Substitutions in an antibody Fv designed against an ArsR family regulator

The target was an ArsR family transcriptional regulator from Thermococcus, possibly a single domain of it.

Target sequence: MKSIRVMKALEDGPKTIEEIAETTKLPKMEVRRYLLRFLEQGKIESYQKDGKLFWKIREKDEAEEEFKYI

Starting Fv, numbered sequentially along each chain: VH: EVQLVQSGAEVKKPGESLRISCKGSGYTFKYYWIEWVRQMPGKGLEWMGDILSGRSKITYSPSFQGHVTISADKSISTAYLQWSSLKASDTAMYYCARDSMSGRSQREYWGQGTLVTVSS VL: DIVMTQTPLSLPVTPGEPASISCKSSQSLLSEFTGNNYLTWYLQKPGQSPQLLIYWASKRASGVPDRFSGSGSGTDFTLKISRVEAEDVGVYYCQNRYKSPYTFGQGTKLEIK

Here is the predicted structure of the unmutated complex.
Amino acid sequence: MKSIRVMKALEDGPKTIEEIAETTKLPKMEVRRYLLRFLEQGKIESYQKDGKLFWKIREKDEAEEEFKYI
Amino acid sequence: EVQLVQSGAEVKKPGESLRISCKGSGYTFKYYWIEWVRQMPGKGLEWMGDILSGRSKITYSPSFQGHVTISADKSISTAYLQWSSLKASDTAMYYCARDSMSGRSQREYWGQGTLVTVSS
Amino acid sequence: DIVMTQTPLSLPVTPGEPASISCKSSQSLLSEFTGNNYLTWYLQKPGQSPQLLIYWASKRASGVPDRFSGSGSGTDFTLKISRVEAEDVGVYYCQNRYKSPYTFGQGTKLEIK
């Protein structure tokens, strides 16, 4: 299934949409649709690094860790 | 919980080699950039570079390119910083750090630091 | 390389009074992709590793007291402490997180006078 290929492309670490499209052999616009769906489902996140938007698998427990000022 | 634990303090002589380590736990190590930051005695923070072990990507600050080597072994969740020939000017505290890499919030985790002293 | 310039470099403050630190970047830190300013503030307390205070110019990290606030956009940024407490002493750094190398400002040493 094409959506599984997109998720598998992220298993070795964060990628740009261009890198995901290259890895999956899918058109960039189709990859974008899968990424937006996974984002809405809370399965992935995006972040900016060096002027580029990267996509990564979201790890559930990180969002709940307490940061201490002391 | 996420932790970064660095190797112990080092006392070295000029010309000697050294590799210090930063072991990450409590998360999937290969998904996140690990950064190295230098702080010379009494001075500010200097970004040295970072590594993404899952994709074998390394970035160096131009100030440190060719002077240090950044590497990692993702099978043991460990990043490394190394010198082939230390100088007295390499005397500093060295920190590793990890960003949350999140579009919703930012969290950073810092190692405790590794003090490297290079003297004759 | 993006140069980060902090002022002042030394900041003596009476407890209970406000403090303000300026950070200026040589290039814009505003991302067109996200709309965020990739400017980060840290506090390094004596003998400790740095700790994150503010990210994206204005967002407090988890657990950071609300007396800390960040503002600014593009190239001009400010960290404010509404009422300085003894635990706030240390060196404050801004950092460019927009583009590598992720350069730091020189640091501002906050002291109780």

All structures and outcomes here are model-based predictions, and none has been tested by experiment.

The first variant combined H:Arg107Asp and L:Tyr98Leu, and predicted binding was greatly diminished. (H: and L: mark the antibody's heavy and light chains; unprefixed residues are the target's.) H:Arg107, in CDR-H3, had rested against the helical Glu65 and hydrogen-bonded to its backbone, whereas aspartate made no steady contact. In CDR-L3, leucine only grazed Gln48, Asp50 and Gly51, as tyrosine had. A negative charge near Glu65 was the likelier problem, though the pair could not be separated. The starting design remained the incumbent, the best design so far.

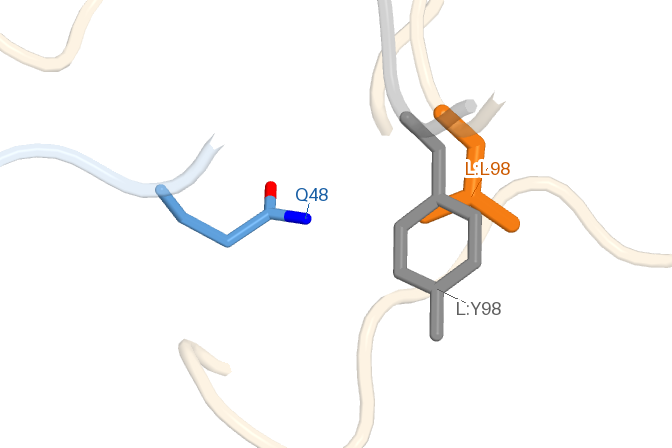
L:Tyr98Leu near Gln48, with the old side chain in gray, the new one in orange and target residues in blue. In every panel, a dashed line is a polar contact in that particular model; a bond that most other predictions lack is treated as absent in the text.

Relative to the incumbent, H:Tyr32Ser together with H:Arg107Asp greatly weakened the predicted association. H:Tyr32, in CDR-H1, had lain against Lys56 and Glu62 and hydrogen-bonded to Glu59 and Glu62. Serine kept a hydroxyl but presumably lacked the reach, and neither it nor the aspartate held a steady contact. New backbone hydrogen bonds elsewhere, to Glu62 and Lys56, did not compensate, and both substitutions were dropped.

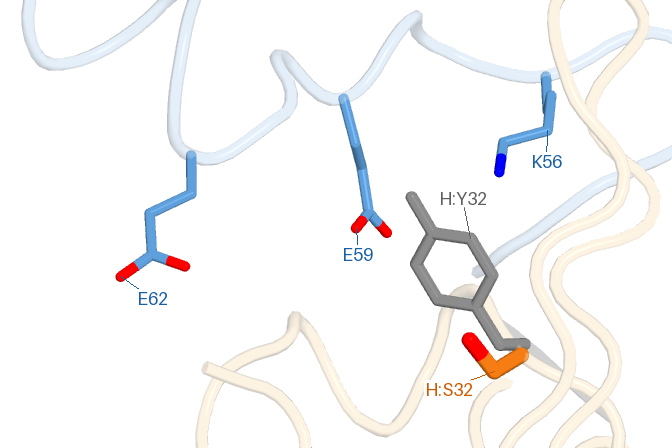
H:Tyr32Ser with the target's Lys56, Glu59 and Glu62.

For H:Tyr31Phe with L:Tyr98Arg, the predicted binding was weaker than the incumbent's. Without its hydroxyl, the CDR-H1 ring still met Ile57 and Glu59 but exchanged Glu11 for Gly13. The arginine only brushed Asp50 and Gly51, forming no salt bridge with the aspartate. H:Arg104 did gain one with Glu45, so the contacts offered no clear reason for the decline. Neither substitution was kept.

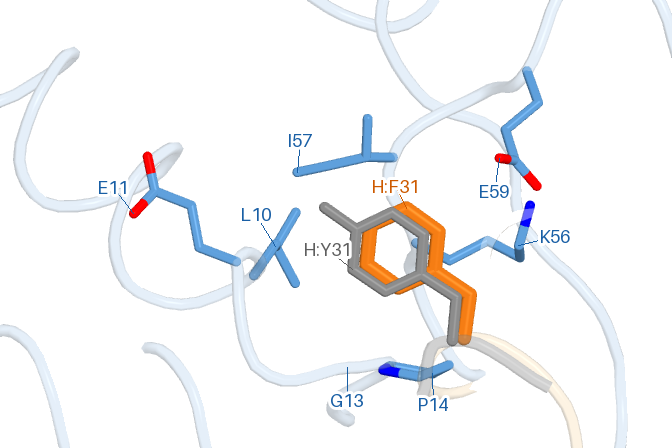
H:Tyr31Phe among target residues including Glu11, Gly13, Ile57 and Glu59.

The variant carrying H:Tyr32Ser alone was expected to bind more weakly than the incumbent, and was set aside. Serine again lost the tyrosine's contacts with Lys56, Glu59 and Glu62, and a new hydrogen bond from H:Tyr31 to the Glu11 backbone did not offset this. The loss was milder than when H:Arg107Asp was also present, which suggested that the aspartate carried a cost of its own.

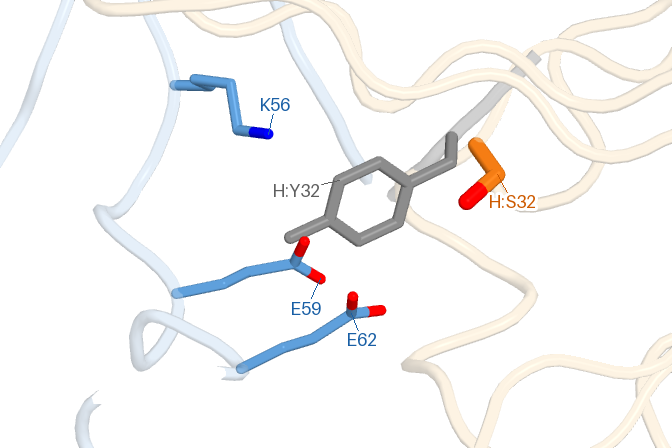
H:Tyr32Ser beside Lys56, Glu59 and Glu62.

Next, H:Arg55Tyr was examined, and predicted binding was essentially unaffected. This CDR-H2 arginine had lain along the loop from Asp12 to Lys15, hydrogen-bonding to the Pro14 backbone and forming a salt bridge with Glu19. Tyrosine only skimmed Asp12 and Lys15. However, the antibody shifted, bringing H:Trp33 and H:Lys57 against Phe54, and the like-charge encounter with Lys15 disappeared. These gains may have balanced the losses. The incumbent stood.

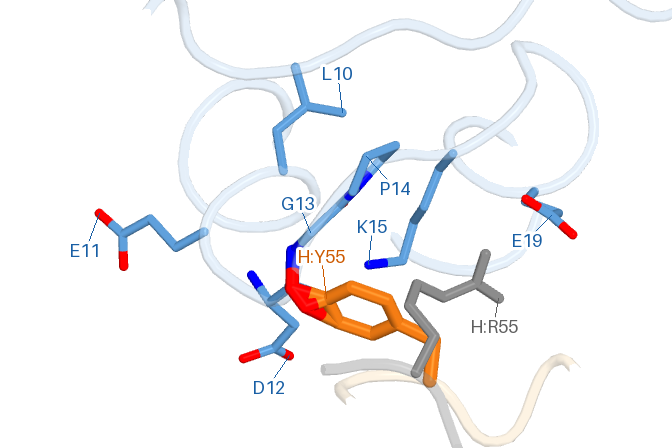
H:Arg55Tyr with Glu19 and the target stretch from Leu10 to Lys15.

Compared with the incumbent, H:Tyr27Arg plus L:Tyr98Trp greatly weakened the modelled association. H:Tyr27, in CDR-H1, had scarcely reached Glu59, while arginine formed a salt bridge with Glu65 and a hydrogen bond to Tyr69. Tryptophan settled against Gln48 and Gly51, closer than the old tyrosine. Yet the antibody shifted and H:Thr28 lost its hydrogen bond to Glu59. Attractive local contacts may have come at the expense of the overall fit, and the pair was discarded.

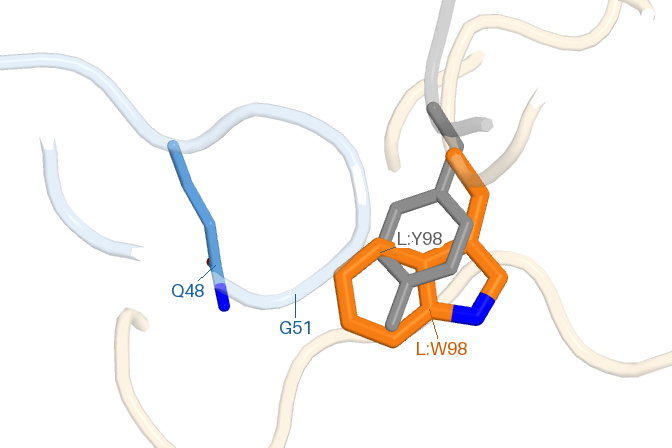
L:Tyr98Trp beside Gln48 and Gly51.

For L:Tyr38Gln, the prediction was improved binding relative to the incumbent. This CDR-L1 position lay against Gln48, on a target strand, both before and after the change. Glutamine is smaller and more flexible than tyrosine and might have fitted this polar neighbor more easily, but the contacts did not explain the gain. This variant became the incumbent.

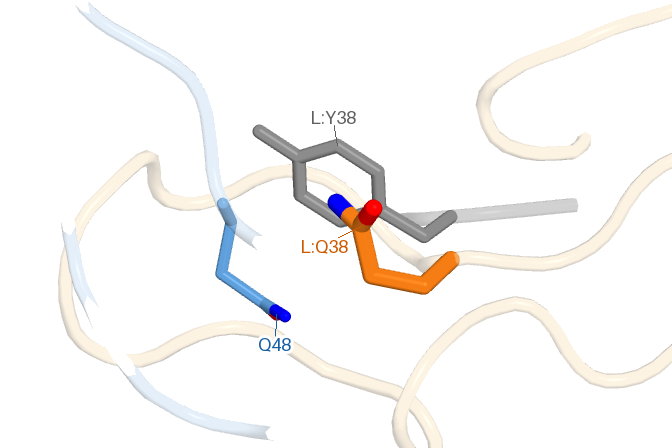
L:Tyr38Gln next to the target's Gln48.

With H:Tyr31Val and H:Ser100Tyr, the Fv was expected to bind about as tightly as the incumbent. Valine gave up the tyrosine's contacts with Glu11, Ile57 and Glu59 and sat against Gly13 instead. In CDR-H3, serine had been at the fringe of Lys56 and Glu62, and tyrosine found no steady partner. H:Gly103 also lost its backbone hydrogen bond to Ser46. A large ring at position 31 thus seemed dispensable, but the incumbent was retained.

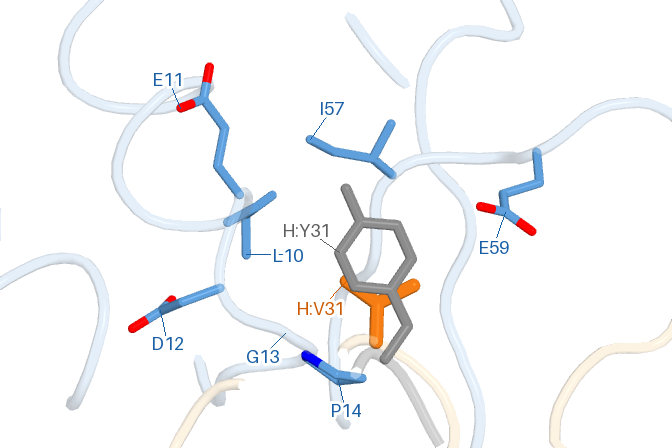
H:Tyr31Val among target residues including Glu11, Gly13, Ile57 and Glu59.

When H:Arg104Tyr and L:Arg97Asn were examined together, predicted binding was diminished. Tyrosine in CDR-H3 lay against Glu45, replacing an arginine that had pressed against the similarly charged Arg58. Asparagine in CDR-L3 lost the old arginine's faint contact with Gln48. The H:Gly103 bond to Ser46 and the L:Gln38 contact with Gln48 also went. Loosening along this strand may have outweighed any relief of repulsion, and neither substitution was carried forward.

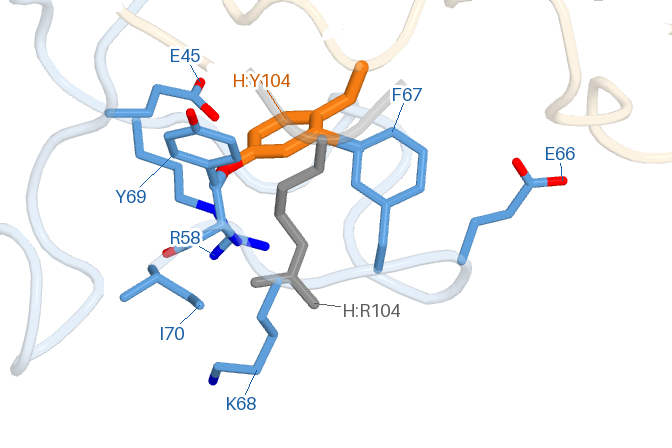
H:Arg104Tyr with Glu45, Arg58 and the target's tail from Glu66 to Ile70.

Relative to the incumbent, H:Met101Leu weakened the predicted association and was not kept. The CDR-H3 methionine had nestled against Pro14, Tyr47 and Lys56, whereas leucine only grazed Tyr47, and the H:Gly103 bond to Ser46 was lost. Both residues are hydrophobic, so shape probably mattered: the long, flexible methionine could reach surfaces that branched leucine could not.

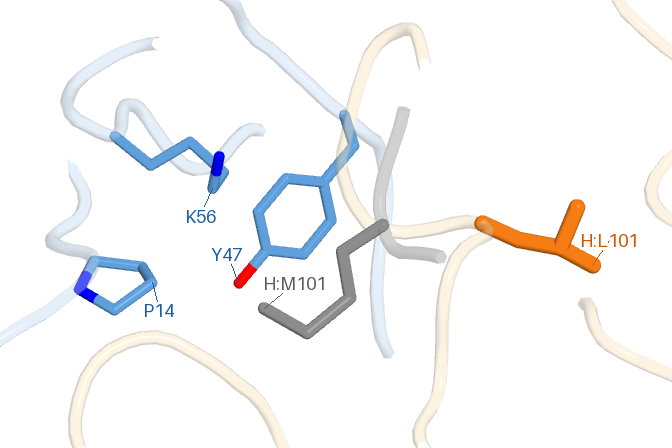
H:Met101Leu with Pro14, Tyr47 and Lys56.

For H:Arg55Trp with H:Arg107Lys, the prediction was much weaker binding than the incumbent's. Tryptophan rested against Lys15 but lost the arginine's other loop contacts and its salt bridge to Glu19. Lysine lay against Glu62 and Ala63, whereas H:Arg107 had only brushed Glu65 in this incumbent. Since tyrosine had been tolerated at position 55, losing that arginine was an incomplete explanation. Tryptophan's bulk, the lysine or both could have been responsible, and both were dropped.

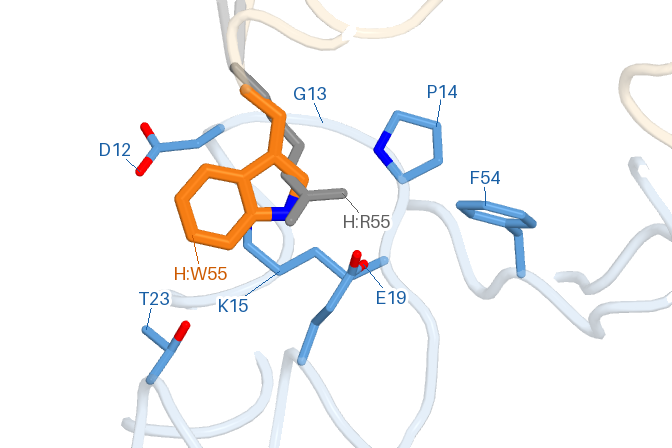
H:Arg55Trp with target residues including Asp12, Gly13, Pro14, Lys15 and Glu19.

The variant pairing H:Tyr31Val with L:Phe33Leu was expected to bind more tightly than the incumbent. Valine again traded Glu11, Ile57 and Glu59 for Gly13. Leucine, in CDR-L1, kept the phenylalanine's contacts with Gly51 and Lys52 but let go of Leu53. L:Tyr102 moved against Asp50, while hydrogen bonds from H:Tyr32 to Glu59 and from L:Ser100 to Asp50 disappeared. Smaller side chains may have eased the fit, though neither substitution could be credited alone. Both entered the new incumbent.

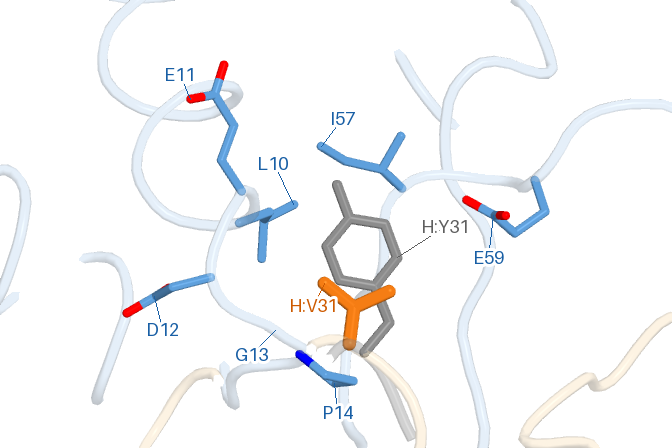
H:Tyr31Val with Ile57, Glu59 and the target stretch from Leu10 to Pro14.

H:Gly54Lys and L:Leu33Ile were then examined, and predicted binding was greatly diminished. The CDR-H2 glycine had been just within reach of Asp12, and the leucine had lain against Gly51 and Lys52. The variant could not be placed reliably on the target, so no new contacts could be read. Lysine might have crowded the loop, or isoleucine's branching might have fitted poorly, but these remained guesses. The incumbent was unchanged.

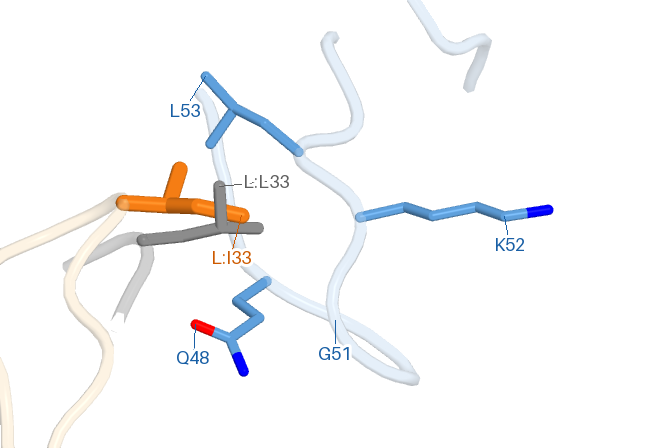
L:Leu33Ile with Gln48, Gly51, Lys52 and Leu53.

Against the incumbent, H:Ser100Asp weakened the modelled association. Serine had hardly reached Lys56, and aspartate formed a salt bridge with it. However, H:Arg107 lost the salt bridge it had by then made with Glu65, and L:Tyr102 no longer pressed against Asp50. The new ion pair apparently did not repay these losses and the cost of stripping water from a charge, and the substitution was not kept.

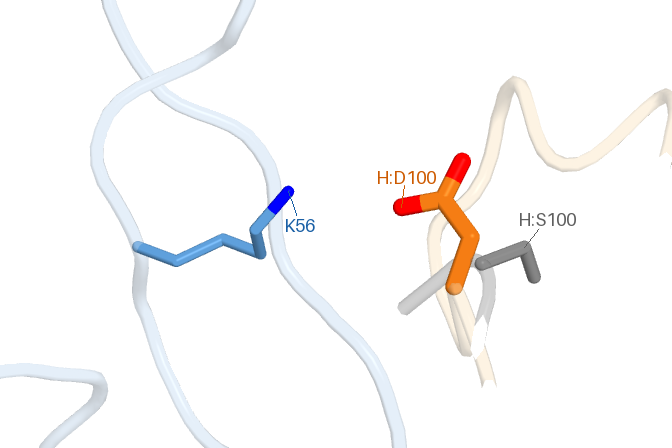
H:Ser100Asp beside the target's Lys56.

For H:Gly103Glu with L:Gln38Tyr, predicted binding improved on the incumbent's. Glutamate, in CDR-H3, exchanged the glycine's backbone bond to Ser46 for contact with Tyr47 and a hydrogen bond to the Gln48 backbone. The restored tyrosine lay against Gln48, as glutamine had. H:Arg104 gained a salt bridge to Glu45 and L:Tyr98 a backbone hydrogen bond to Asp50, although H:Arg107 lost its bridge to Glu65. Glutamate was the plausible contributor, since glutamine had earlier beaten tyrosine at position 38, but it was never tried alone. Both substitutions were kept.

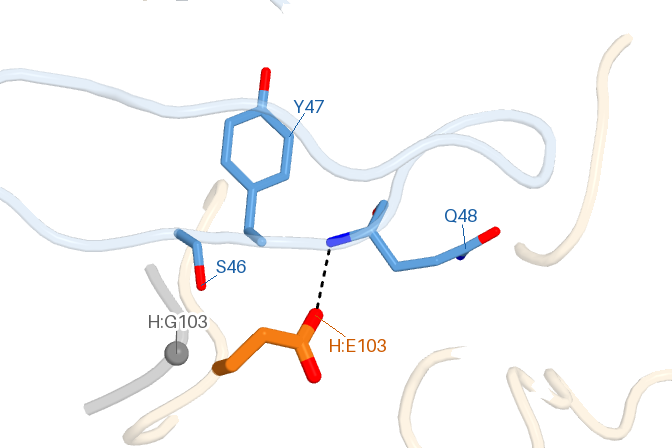
H:Gly103Glu with Ser46, Tyr47 and Gln48.

This variant was the best overall, with a confidently modelled interface and far better predicted binding than the start. It differed from the start by H:Tyr31Val, H:Gly103Glu and L:Phe33Leu, since light-chain position 38 had returned to tyrosine.

Final Fv: VH: EVQLVQSGAEVKKPGESLRISCKGSGYTFKVYWIEWVRQMPGKGLEWMGDILSGRSKITYSPSFQGHVTISADKSISTAYLQWSSLKASDTAMYYCARDSMSERSQREYWGQGTLVTVSS VL: DIVMTQTPLSLPVTPGEPASISCKSSQSLLSELTGNNYLTWYLQKPGQSPQLLIYWASKRASGVPDRFSGSGSGTDFTLKISRVEAEDVGVYYCQNRYKSPYTFGQGTKLEIK

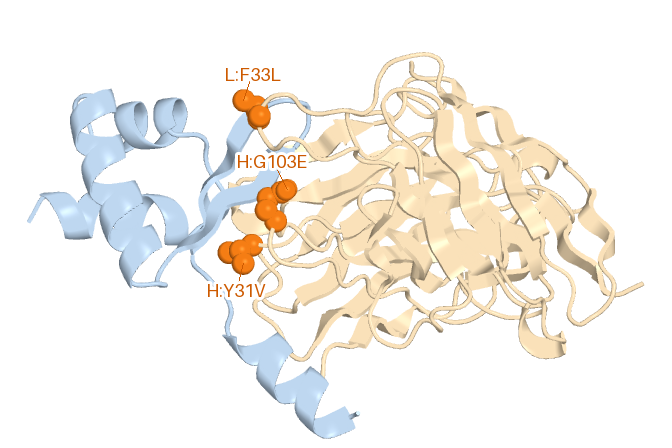
The whole final complex, with the target in pale blue, the binder in pale orange and side chains that differ from the start as orange spheres.

For this target, the predictions favored close coverage of the strands and turn from Glu45 to Lys56. A flexible hydrophobic side chain, H:Met101, suited Pro14 and Tyr47, and glutamate at H:103 reached the Gln48 backbone. In the final model, H:Trp33, H:Asp50 and L:Tyr102 held Lys49, while H:Arg98, H:Arg104 and H:Arg107 paired with Glu62, Glu45 and Glu66. Tyrosine was favored over serine at H:32, beside Glu59. Modest aliphatic residues, valine at H:31 and leucine at L:33, did well together against the loops at Gly13 and Gly51, and H:55 accepted arginine or tyrosine.

The predictions disfavored serine at H:32, leucine at H:101 and aspartate at H:100 or H:107. Replacements at H:54 and L:98 fared poorly too, but only in pairs, so that warning was less certain. A new salt bridge or a larger ring did not by itself signal better predicted binding, and each had to be weighed against what the rest of the interface gave up.